# Reading a Nanobody Interface, One Substitution at a Time

The target is a RICIN domain-containing protein from Streptomyces: MKKRQASLTVRTRIAALALGLGTLVTGLFPGSASASGASASQAGVAAAGTEFVSLGTLRCLDSNGRGDVYTLRCNYGDYQRWEGTASFNSPGLIRNVATGLCLQRPTTDRGPIIADRCRPNYGPQMWKLRTTGSPEAEIYSGSACLDSNAAGSVYALGCNGGNYQKWYRVYRPA

The starting binder is a nanobody, numbered sequentially from its first residue: QVQLQESGGGLVQAGGSLRLSCAASGNTSEDMTMGWYRQAPGKEREFVAAIRRDGGAYYADSVKGRFTISRDNAKNTVYLQMNSLKPEDTAVYYCASSDTPYWGQGTQVTVSS

Computed backbone of the complex, before any changes:
């Protein structure tokens, strides 16, 4: 049984290997290595942040230096860690730990999600959490919820209460 | 390219226990998260539990304290120990994985009063 037939597009991320190791110790952004994480061997230097796990796919919210936003297998790296001021009580930013870019919906109520330069109080970057169970939540901005699909796409869609719009939050200390 | 095979369902009286198994095969990754969903007749499929490669597990509120998810990474197998079963737990239980968009065939759990 298939949850969805659409979306055969696989997102492939090229890890930037090599030169980030020294910078990794003192800076976690190896020259914006095209948003790919540092080399695969840099476990143990990841910064603190929250992982968002889709309850529809069991994959983690991920991003890159170009501001693409998608889901991938959870890899425990900084590109899958998020921070900022969004909460259950007030709207706020959701910023990628690796890139410093903020989650942004389109100005309409549906379409692709991107990450862009953080602009406090800019409506499309103002997200709020709404519990659907502890610790899962809907993540919404305006009338749109953060949504995903089996192909790894992430987009804004009207809130529908489905598993693709529910995100399990996992805090990871440094 | 990843295949999921559930087993362990059956008929049990309220208050009883069952253990479900799901074996994953094919091009599985070490980072794969596995979990369980269920669907009762006339209802939407709902999340039950999931477990990550590092052993971090999470549960729907309706099953916390009664169900325990675990995994054997060497066998690529996830288990759902279901205790204190209630008639409301009656459903087809589906295994899921972060490495495939497809569901397994499901295993029926029926809890009689």
């Amino acid at each position: 049984m298939k949850k969805r037939q659409a979306s055969l597009t696989v997102r492939t991320r090229i890890a930037a290997l090599a030169l980030g190791l020294g910078t990794l110790v003192t800076g976690l952004f190896p020259g914006s290595a095209s948003a790919s994480g540092a080399s695969a061997s840099q476990a143990g230097v990841a910064a603190a942040g929250t992982e968002f796990v889709s309850l529809g796919t069991l994959r983690c919210l991920d991003s890159n230096g170009r501001g693409d936003v998608y889901t991938l297998r959870c890899n425990y790296g900084d590109y899958q860690r998020w921070e900022g001021t969004a909460s259950f009580n007030s709207p706020g930013l959701i910023r990628n730990v690796a890139t410093g870019l903020c989650l942004q919906r389109p100005t309409t109520d549906r379409g692709p999600i991107i990450a862009d330069r953080c602009r406090p109080n800019y409506g499309p970057q103002m997200w709020k959490l709404r519990t659907t169970g502890s610790p899962e939540a809907e993540i919404y901005s305006g009338s749109a919820c953060l949504d995903s699909n089996a192909a790894g796409s992430v987009y804004a869609l009207g809130c529908n209460g489905g598993n693709y719009q529910k995100w399990y939050r996992v805090y990871r200390p440094a | 390219q990843v295949q999921l095979q559930e087993s362990g369902g059956g008929l049990v009286q309220a208050g009883g226990s069952l253990r479900l198994s799901c074996a994953a095969s094919g091009n599985t990754s070490e980072d794969m998260t596995m979990g369980w969903y269920r669907q009762a007749p006339g209802k939407e499929r709902e999340f039950v539990a999931a477990i990550r490669r590092d052993g971090g597990a999470y549960y729907a509120d309706s099953v916390k304290g009664r169900f325990t998810i675990s995994r054997d990474n060497a066998k690529n197998t996830v288990y759902l120990q279901m205790n204190s079963l209630k008639p409301e737990d009656t459903a087809v239980y589906y295994c899921a994985s972060s490495d495939t968009p497809y569901w397994g065939q499901g295993t029926q759990v029926t809890v009689s009063s």

Every structure and every binding outcome described here was computed, and none was measured in a laboratory.

## 1. Gly56→Ser with Asp99→Ala

The first design joined two substitutions in the starting nanobody: Gly56→Ser in CDR2 and Asp99→Ala in CDR3. Together they seemed to help predicted binding, so this design became the current lead.

The contacts explained little of the gain. Neither Gly56 nor its serine replacement held a steady contact with the target. Asp99 had sat only lightly against the target's Arg73, and Ala99 did much the same. The one new feature was nearby: the backbone of the binder's Arg53 now hydrogen-bonded to the target's Tyr76. Because the two substitutions arrived together, neither could be credited alone.

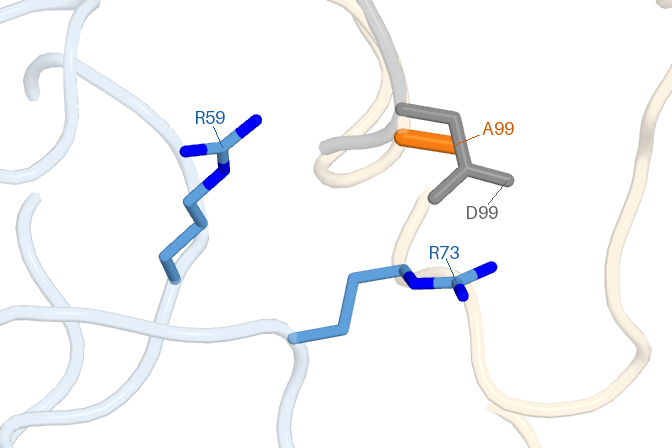
Close-up of Asp99→Ala, with the old side chain in gray, the new one in orange, and the target's Arg59 and Arg73 in blue. Only one of the repeated predictions is pictured each time, with dashes for its possible hydrogen bonds; the text counts only contacts that most of the models share.

## 2. Arg52→Met with Ser56→Gly

This design replaced Arg52 in CDR2 with methionine and returned position 56 to glycine. It was predicted to show a loss in affinity relative to the current lead, which stayed in place.

Arg52 had formed a salt bridge with the target's Glu51 and packed against Tyr76 and Val170, although it also lay close to the like-charged Arg172. Met52 packed on the target's Cys74 and Tyr76 instead. Methionine carries no charge, so the loss of the ionic pair with Glu51 was a likely contributor. Position 56 touched nothing steadily in either form, and its share could not be read from this pair.

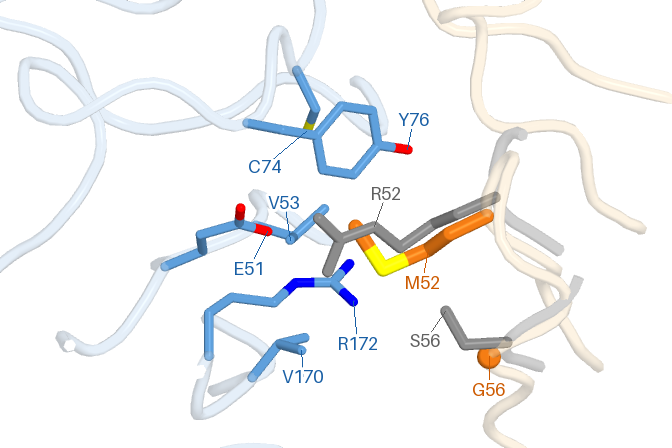
Close-up of Arg52→Met, from the design that also carried Ser56→Gly, with the target's Glu51, Val53, Cys74, Tyr76, Val170 and Arg172.

## 3. Arg52→Met

Here the methionine was tried alone, with Ser56 kept. The modelled complex suggested that it loosened binding compared with the current lead, which was retained.

The contacts changed as before: the salt bridge to the target's Glu51 gave way to packing on Cys74 and Tyr76. This single substitution showed that Met52 was enough to lower predicted binding in this version of the nanobody. The plainest inference is that the new nonpolar packing did not repay the lost charge pairing.

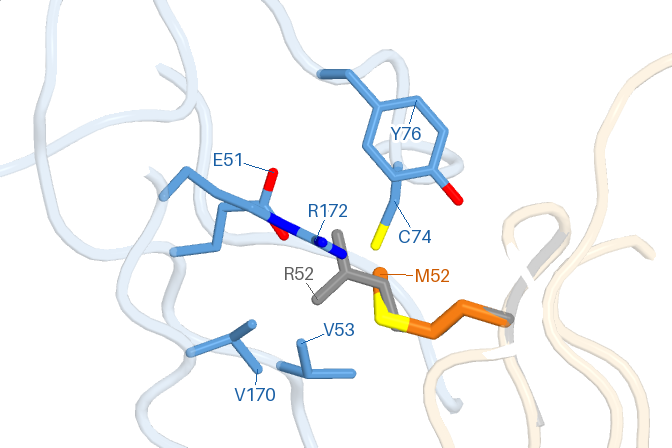
Close-up of Arg52→Met, with the target's Glu51, Val53, Cys74, Tyr76, Val170 and Arg172.

## 4. Arg52→Val, Asp54→Phe and Thr100→Tyr

Three substitutions came together: Arg52→Val and Asp54→Phe in CDR2, and Thr100→Tyr in CDR3. The resulting binder was predicted to be much looser than the current lead, and it was not carried forward.

In the lead, Arg52 paired with the target's Glu51, Asp54 formed a salt bridge with the target's Arg172, and the backbone of Thr100 hydrogen-bonded to the target's Arg4. The model could not place the new variant reliably, so its own contacts cannot be described. Valine and phenylalanine are both uncharged, so neither could restore the ionic pairs, which may account for part of the loss. The three effects were not separated.

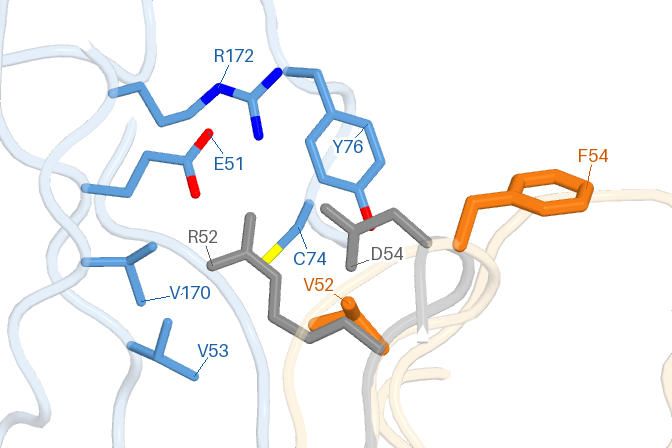
Close-up of Arg52→Val and Asp54→Phe, the variant laid onto the earlier design's pose, with the target's Glu51, Val53, Cys74, Tyr76, Val170 and Arg172.

## 5. Ser29→Ile with Arg52→Met

This design paired Ser29→Ile in CDR1 with Arg52→Met in CDR2. Relative to the current lead, it was predicted to weaken the association with the target severely, and the lead was unchanged.

Ser29 had hydrogen-bonded to the target's Arg73, while Arg52 held its salt bridge to Glu51. Neither isoleucine nor methionine can replace those polar interactions in kind. Still, no trustworthy pose emerged, and Met52 alone had cost less than this. How much of the extra loss belonged to Ile29, and how much to the combination, was left open.

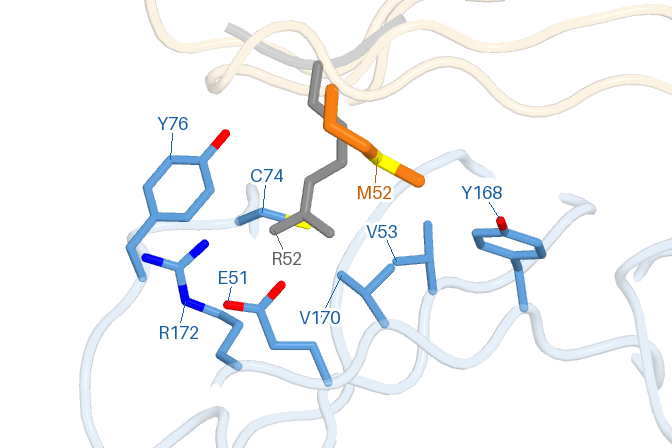
Close-up of Arg52→Met, the variant laid onto the earlier design's pose, with the target's Glu51, Val53, Cys74, Tyr76, Tyr168, Val170 and Arg172.

## 6. Arg53→Lys with Ser97→Thr

Both substitutions were conservative: Arg53→Lys in CDR2 and Ser97→Thr in CDR3. Even so, one would expect this variant to bind the target far more weakly than the current lead, which was kept.

In the lead, both residues reached the target through their backbones, Arg53 to Tyr76 and Ser97 to Arg4. Changing a side chain does not remove a backbone group, so the listed contacts do not explain so large a predicted loss. The new complex was not modelled with confidence, and the pair leaves each residue's part unknown.

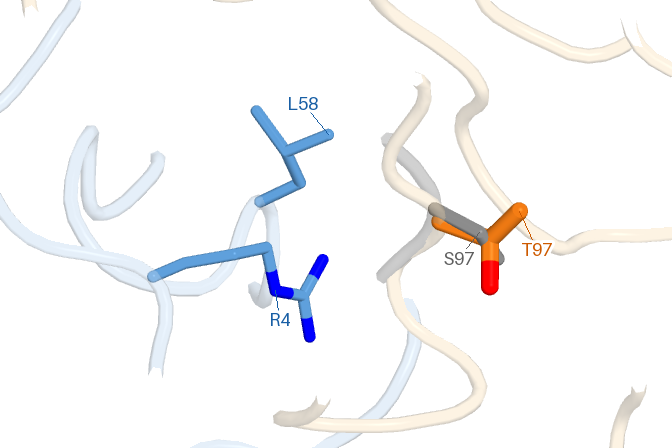
Close-up of Ser97→Thr, with the target's Arg4 and Leu58.

## 7. Pro101→Val

A single substitution in CDR3 replaced Pro101 with valine. It seemed to hurt predicted binding, and the current lead remained.

Pro101 had packed on the target's Lys3, and its backbone had shared a hydrogen bond with the backbone of Arg4. Val101 packed on the target's Ala150 instead, and both earlier contacts disappeared. Valine lacks proline's ring, which restrains the backbone, so a shift in the loop is one possible reason.

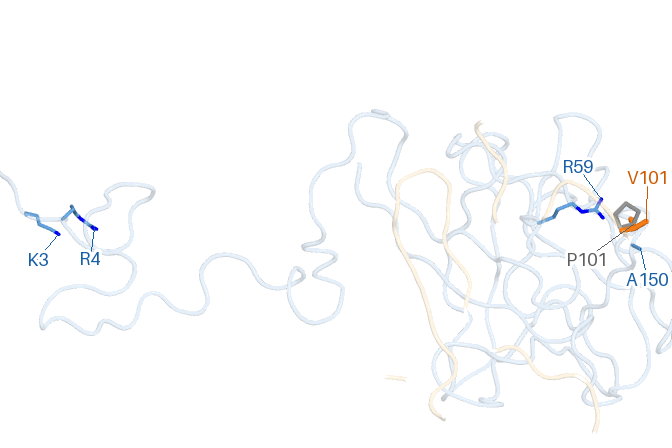
Close-up of Pro101→Val, with the target's Lys3, Arg4, Arg59 and Ala150.

## 8. Ser29→Thr with Ser97→Thr

Two serines became threonines, one in CDR1 and one in CDR3. The pair brought a predicted loss in affinity relative to the current lead, which stayed as it was.

Ser29 had hydrogen-bonded to the target's Arg73, whereas Thr29 only packed against it. At position 97, the backbone hydrogen bond to the target's Arg4 was lost, leaving slight contact with Thr57 and Leu58. Threonine keeps the hydroxyl group but adds bulk, which may have disturbed one or both sites. The design could not say which mattered more.

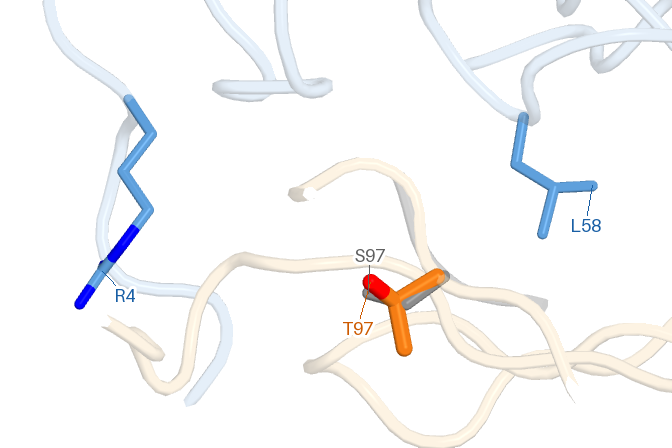
Close-up of Ser97→Thr, with the target's Arg4 and Leu58.

## 9. Gly35→Phe with Tyr59→Asn

This design placed phenylalanine at Gly35 in CDR1 and asparagine at Tyr59 in CDR2. The modelled complex suggested that the pair loosened binding greatly compared with the current lead, so it was set aside.

Both original residues made only light contact: Gly35 with the target's Leu58, and Tyr59 with Ser134 and Pro135. No reliable pose was found for the variant. Phenylalanine is far larger than glycine, so crowding at position 35 is a reasonable suspicion, but the simultaneous loss of an aromatic ring at position 59 prevents a firm assignment.

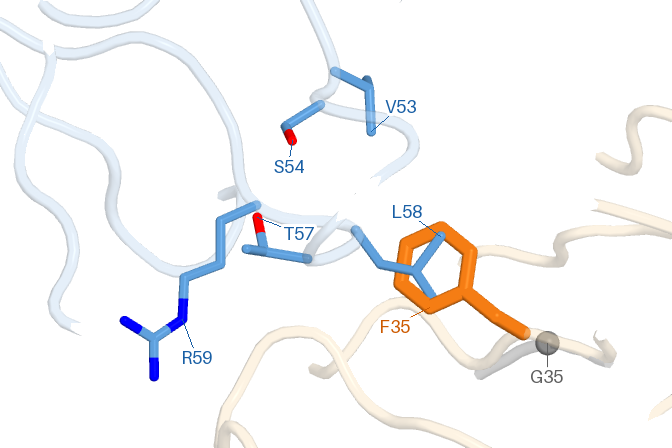
Close-up of Gly35→Phe, the variant laid onto the earlier design's pose, with the target's Val53, Ser54, Thr57, Leu58 and Arg59.

## 10. Thr33→Val with Tyr102→Ile

Here Thr33→Val in CDR1 was joined to Tyr102→Ile in CDR3. The binder was predicted to be much looser than the current lead, which was retained.

Thr33 had packed on the target's Leu58, and Tyr102 on the target's Met1 and Lys3. Valine is close to threonine in size but lacks its hydroxyl group, while isoleucine lacks tyrosine's aromatic ring. Either loss could have contributed. With no dependable pose and no single-substitution test, the cause remained unresolved.

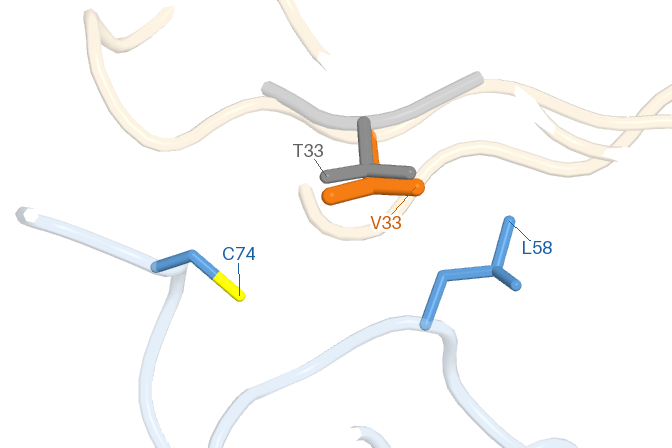
Close-up of Thr33→Val, the variant laid onto the earlier design's pose, with the target's Leu58 and Cys74.

## 11. Thr33→Leu, Arg53→Phe and Thr100→Trp

This design enlarged the nonpolar surface at three positions: Thr33→Leu in CDR1, Arg53→Phe in CDR2 and Thr100→Trp in CDR3. Relative to the current lead, the set was predicted to weaken the association with the target strongly, and it was not adopted.

Before the change, Thr33 packed on the target's Leu58, while the backbones of Arg53 and Thr100 hydrogen-bonded to the target's Tyr76 and Arg4. The model gave no secure placement afterward. Leucine and tryptophan are bulkier than threonine, so poor fit is a plausible inference, though not one that can be pinned to a single residue.

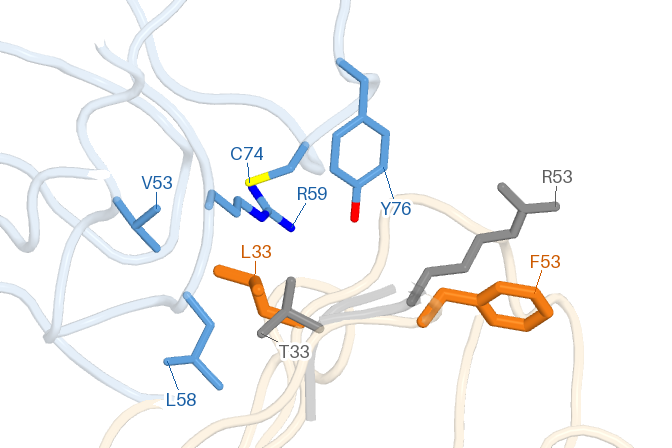
Close-up of Thr33→Leu and Arg53→Phe, the variant laid onto the earlier design's pose, with the target's Val53, Leu58, Arg59, Cys74 and Tyr76.

## 12. Ser29→Asn

Ser29 in CDR1 was replaced by asparagine, with nothing else altered. One would expect this variant to bind the target about as tightly as the current lead, which kept its place.

The hydrogen bond from Ser29 to the target's Arg73 was gone, and Asn29 made only a slight contact with that arginine. Since predicted binding hardly moved, the hydrogen bond was probably worth little overall, or its loss was offset elsewhere.

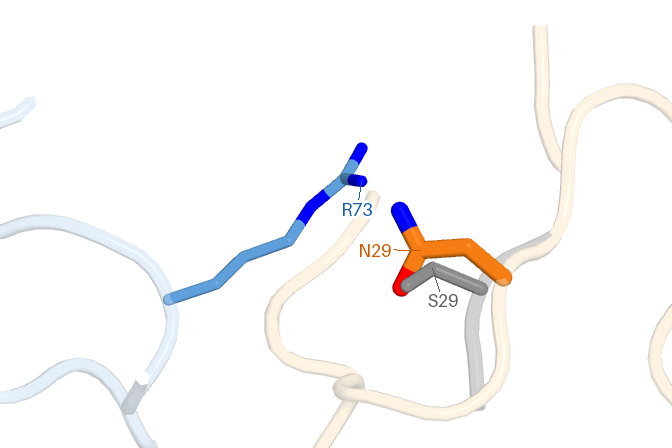
Close-up of Ser29→Asn, with the target's Arg73.

## 13. Arg52→Lys with Thr100→Trp

This design combined Arg52→Lys in CDR2 with Thr100→Trp in CDR3. The pair seemed to hurt predicted binding badly, and the current lead stood.

Lysine preserves the positive charge that Arg52 had used to pair with the target's Glu51, so loss of charge cannot be the explanation at that position. Thr100 had contributed a backbone hydrogen bond to the target's Arg4, and tryptophan is much larger than threonine. Its bulk may have been a problem, but the pose was unreliable and Trp100 was not tested alone.

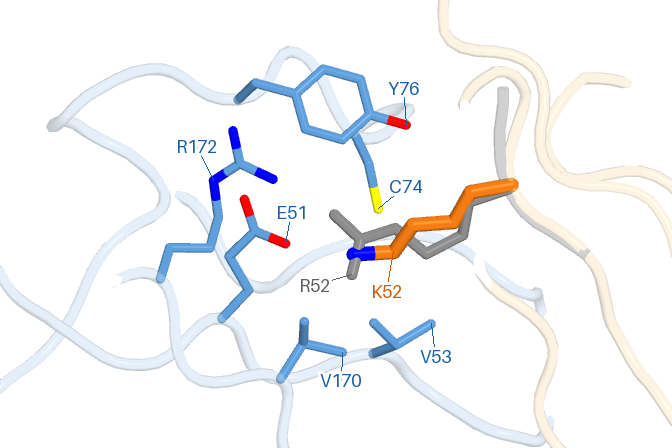
Close-up of Arg52→Lys, the variant laid onto the earlier design's pose, with the target's Glu51, Val53, Cys74, Tyr76, Val170 and Arg172.

## 14. Ser29→Ile

Isoleucine was now tried alone at position 29 in CDR1. This substitution brought a large predicted gain in affinity over the current lead and became the new lead.

The contacts do not explain the gain. Ser29 gave up its hydrogen bond to the target's Arg73, and Ile29 made no steady contact with the target at all. An indirect effect within the binder is possible, but the contacts cannot confirm it. The result also recast the earlier pairing with Met52: Ile29 was not harmful by itself in that background.

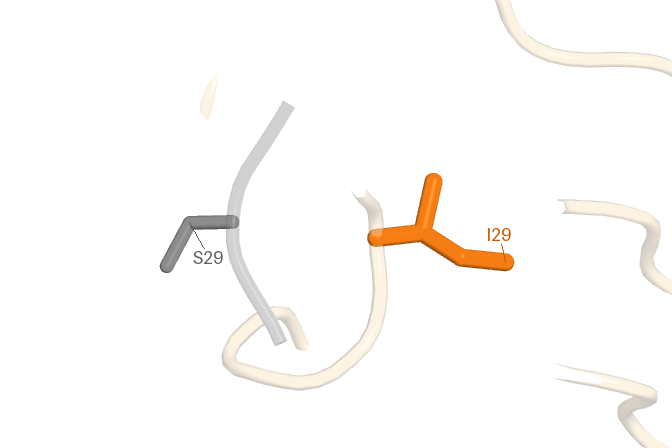
Close-up of Ser29→Ile, the old binder laid onto the new pose, with no target residue close enough to be drawn.

## 15. Thr28→Ile, Arg52→Met and Ala99→Asp

Starting from the Ile29 lead, this design added Thr28→Ile in CDR1 and Arg52→Met in CDR2, and restored aspartate at position 99 in CDR3. The modelled complex suggested that the set tightened binding compared with the current lead, and it took over that role.

Position 28 had no steady target contact before or after. Met52 again exchanged the salt bridge with the target's Glu51 for packing on Cys74 and Tyr76. Meanwhile, Asp99 formed a salt bridge with the target's Arg73, where Ala99 had made only slight contact. This new pairing of opposite charges may have offset the one lost at position 52, although the three contributions were not isolated.

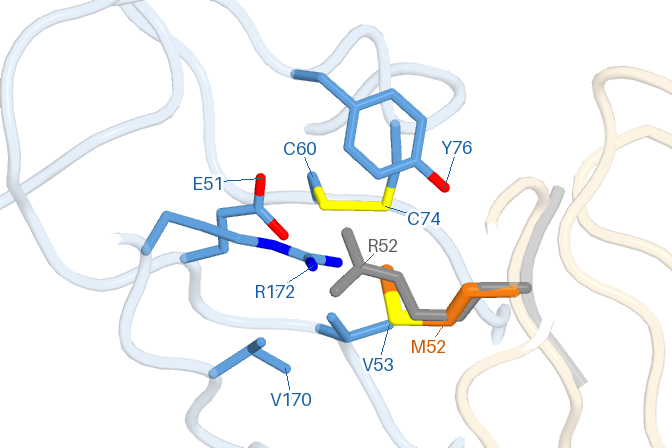
Close-up of Arg52→Met, with the target's Glu51, Val53, Cys60, Cys74, Tyr76, Val170 and Arg172.

## 16. Asp54→Asn, Tyr58→Gly and Ser98→Met

The substitutions here were Asp54→Asn and Tyr58→Gly in CDR2, with Ser98→Met in CDR3. The binder was predicted to be much looser than the current lead, which was left unchanged.

In the lead, Asp54 formed a salt bridge with the target's Arg172, Tyr58 packed on Tyr168, and Ser98 packed on Leu58 while its backbone hydrogen-bonded to Arg59. Asparagine has no charge and glycine has no aromatic ring, so two useful interactions were probably lost. No confident placement was available to test that reading or to divide the blame.

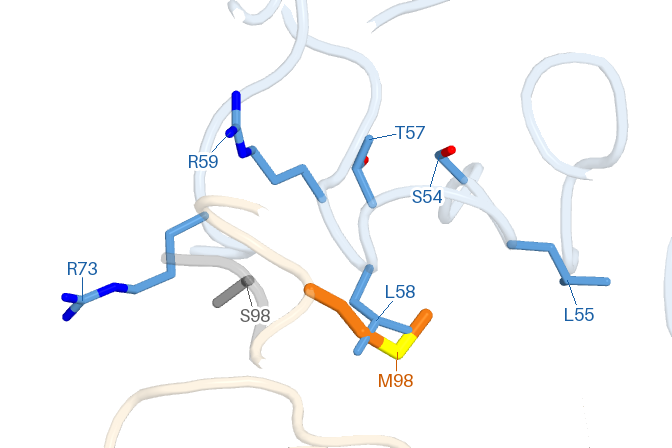
Close-up of Ser98→Met, the variant laid onto the earlier design's pose, with the target's Ser54, Leu55, Thr57, Leu58, Arg59 and Arg73.

## The best design

The best predicted binder was the fifteenth design. It differed from the starting nanobody by Thr28→Ile, Ser29→Ile, Arg52→Met and Gly56→Ser, with the original Asp99 back in place. Its predicted binding was far stronger than the starting design's, and its interface was modelled with confidence.

The sequence of the best design is: QVQLQESGGGLVQAGGSLRLSCAASGNIIEDMTMGWYRQAPGKEREFVAAIMRDGSAYYADSVKGRFTISRDNAKNTVYLQMNSLKPEDTAVYYCASSDTPYWGQGTQVTVSS

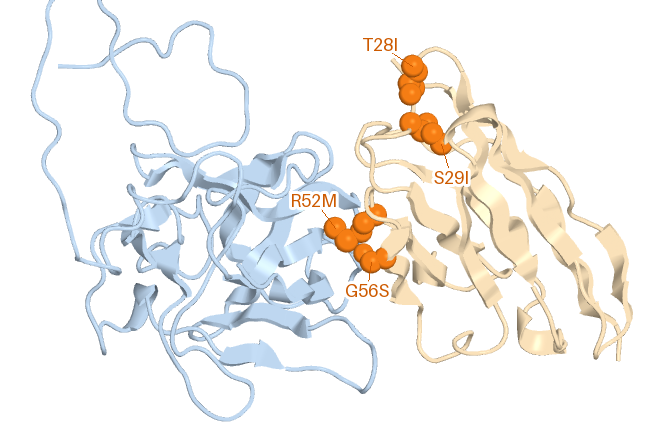
The whole final complex, with the target in pale blue, the binder in pale orange, and the side chains that differ from the start shown as orange spheres.

## What this target wants from a binder

The predictions favor acidic side chains facing the target's arginines. In the best design, Asp54 pairs with Arg172 and Asp99 with Arg73. Both replacements of Asp54 accompanied large predicted losses, though always alongside other changes. Asp99 is less clear-cut: alanine there was part of an early gain, and aspartate returned as part of a later one.

They also favor a nonpolar and aromatic patch. Tyr37 and Phe47 pack on the target's Leu55, Tyr58 on Tyr168, and the compact Thr33 and Ser98 on Leu58. Tyr37 and Phe47 were never varied, so their importance is inferred from contacts alone. Larger or less polar replacements at positions 33 and 98 appeared only in losing combinations, so caution is sensible there.

Position 52 depends on its surroundings. Arginine was favored over methionine in the earlier lead, yet methionine belongs to the best design, where it packs on Cys74 and Tyr76. Position 29 favors isoleucine, for reasons the contacts do not reveal. Asparagine there was neutral.

The designs to be wary of put bulk at positions 35 or 100, or altered Arg53 or Ser97, but each of those substitutions was tested only in company. Pro101 is better supported, since valine alone lowered predicted binding. The broad lesson is to keep opposite charges paired, preserve the packing around Leu55 and Leu58, and test substitutions singly before trusting an explanation.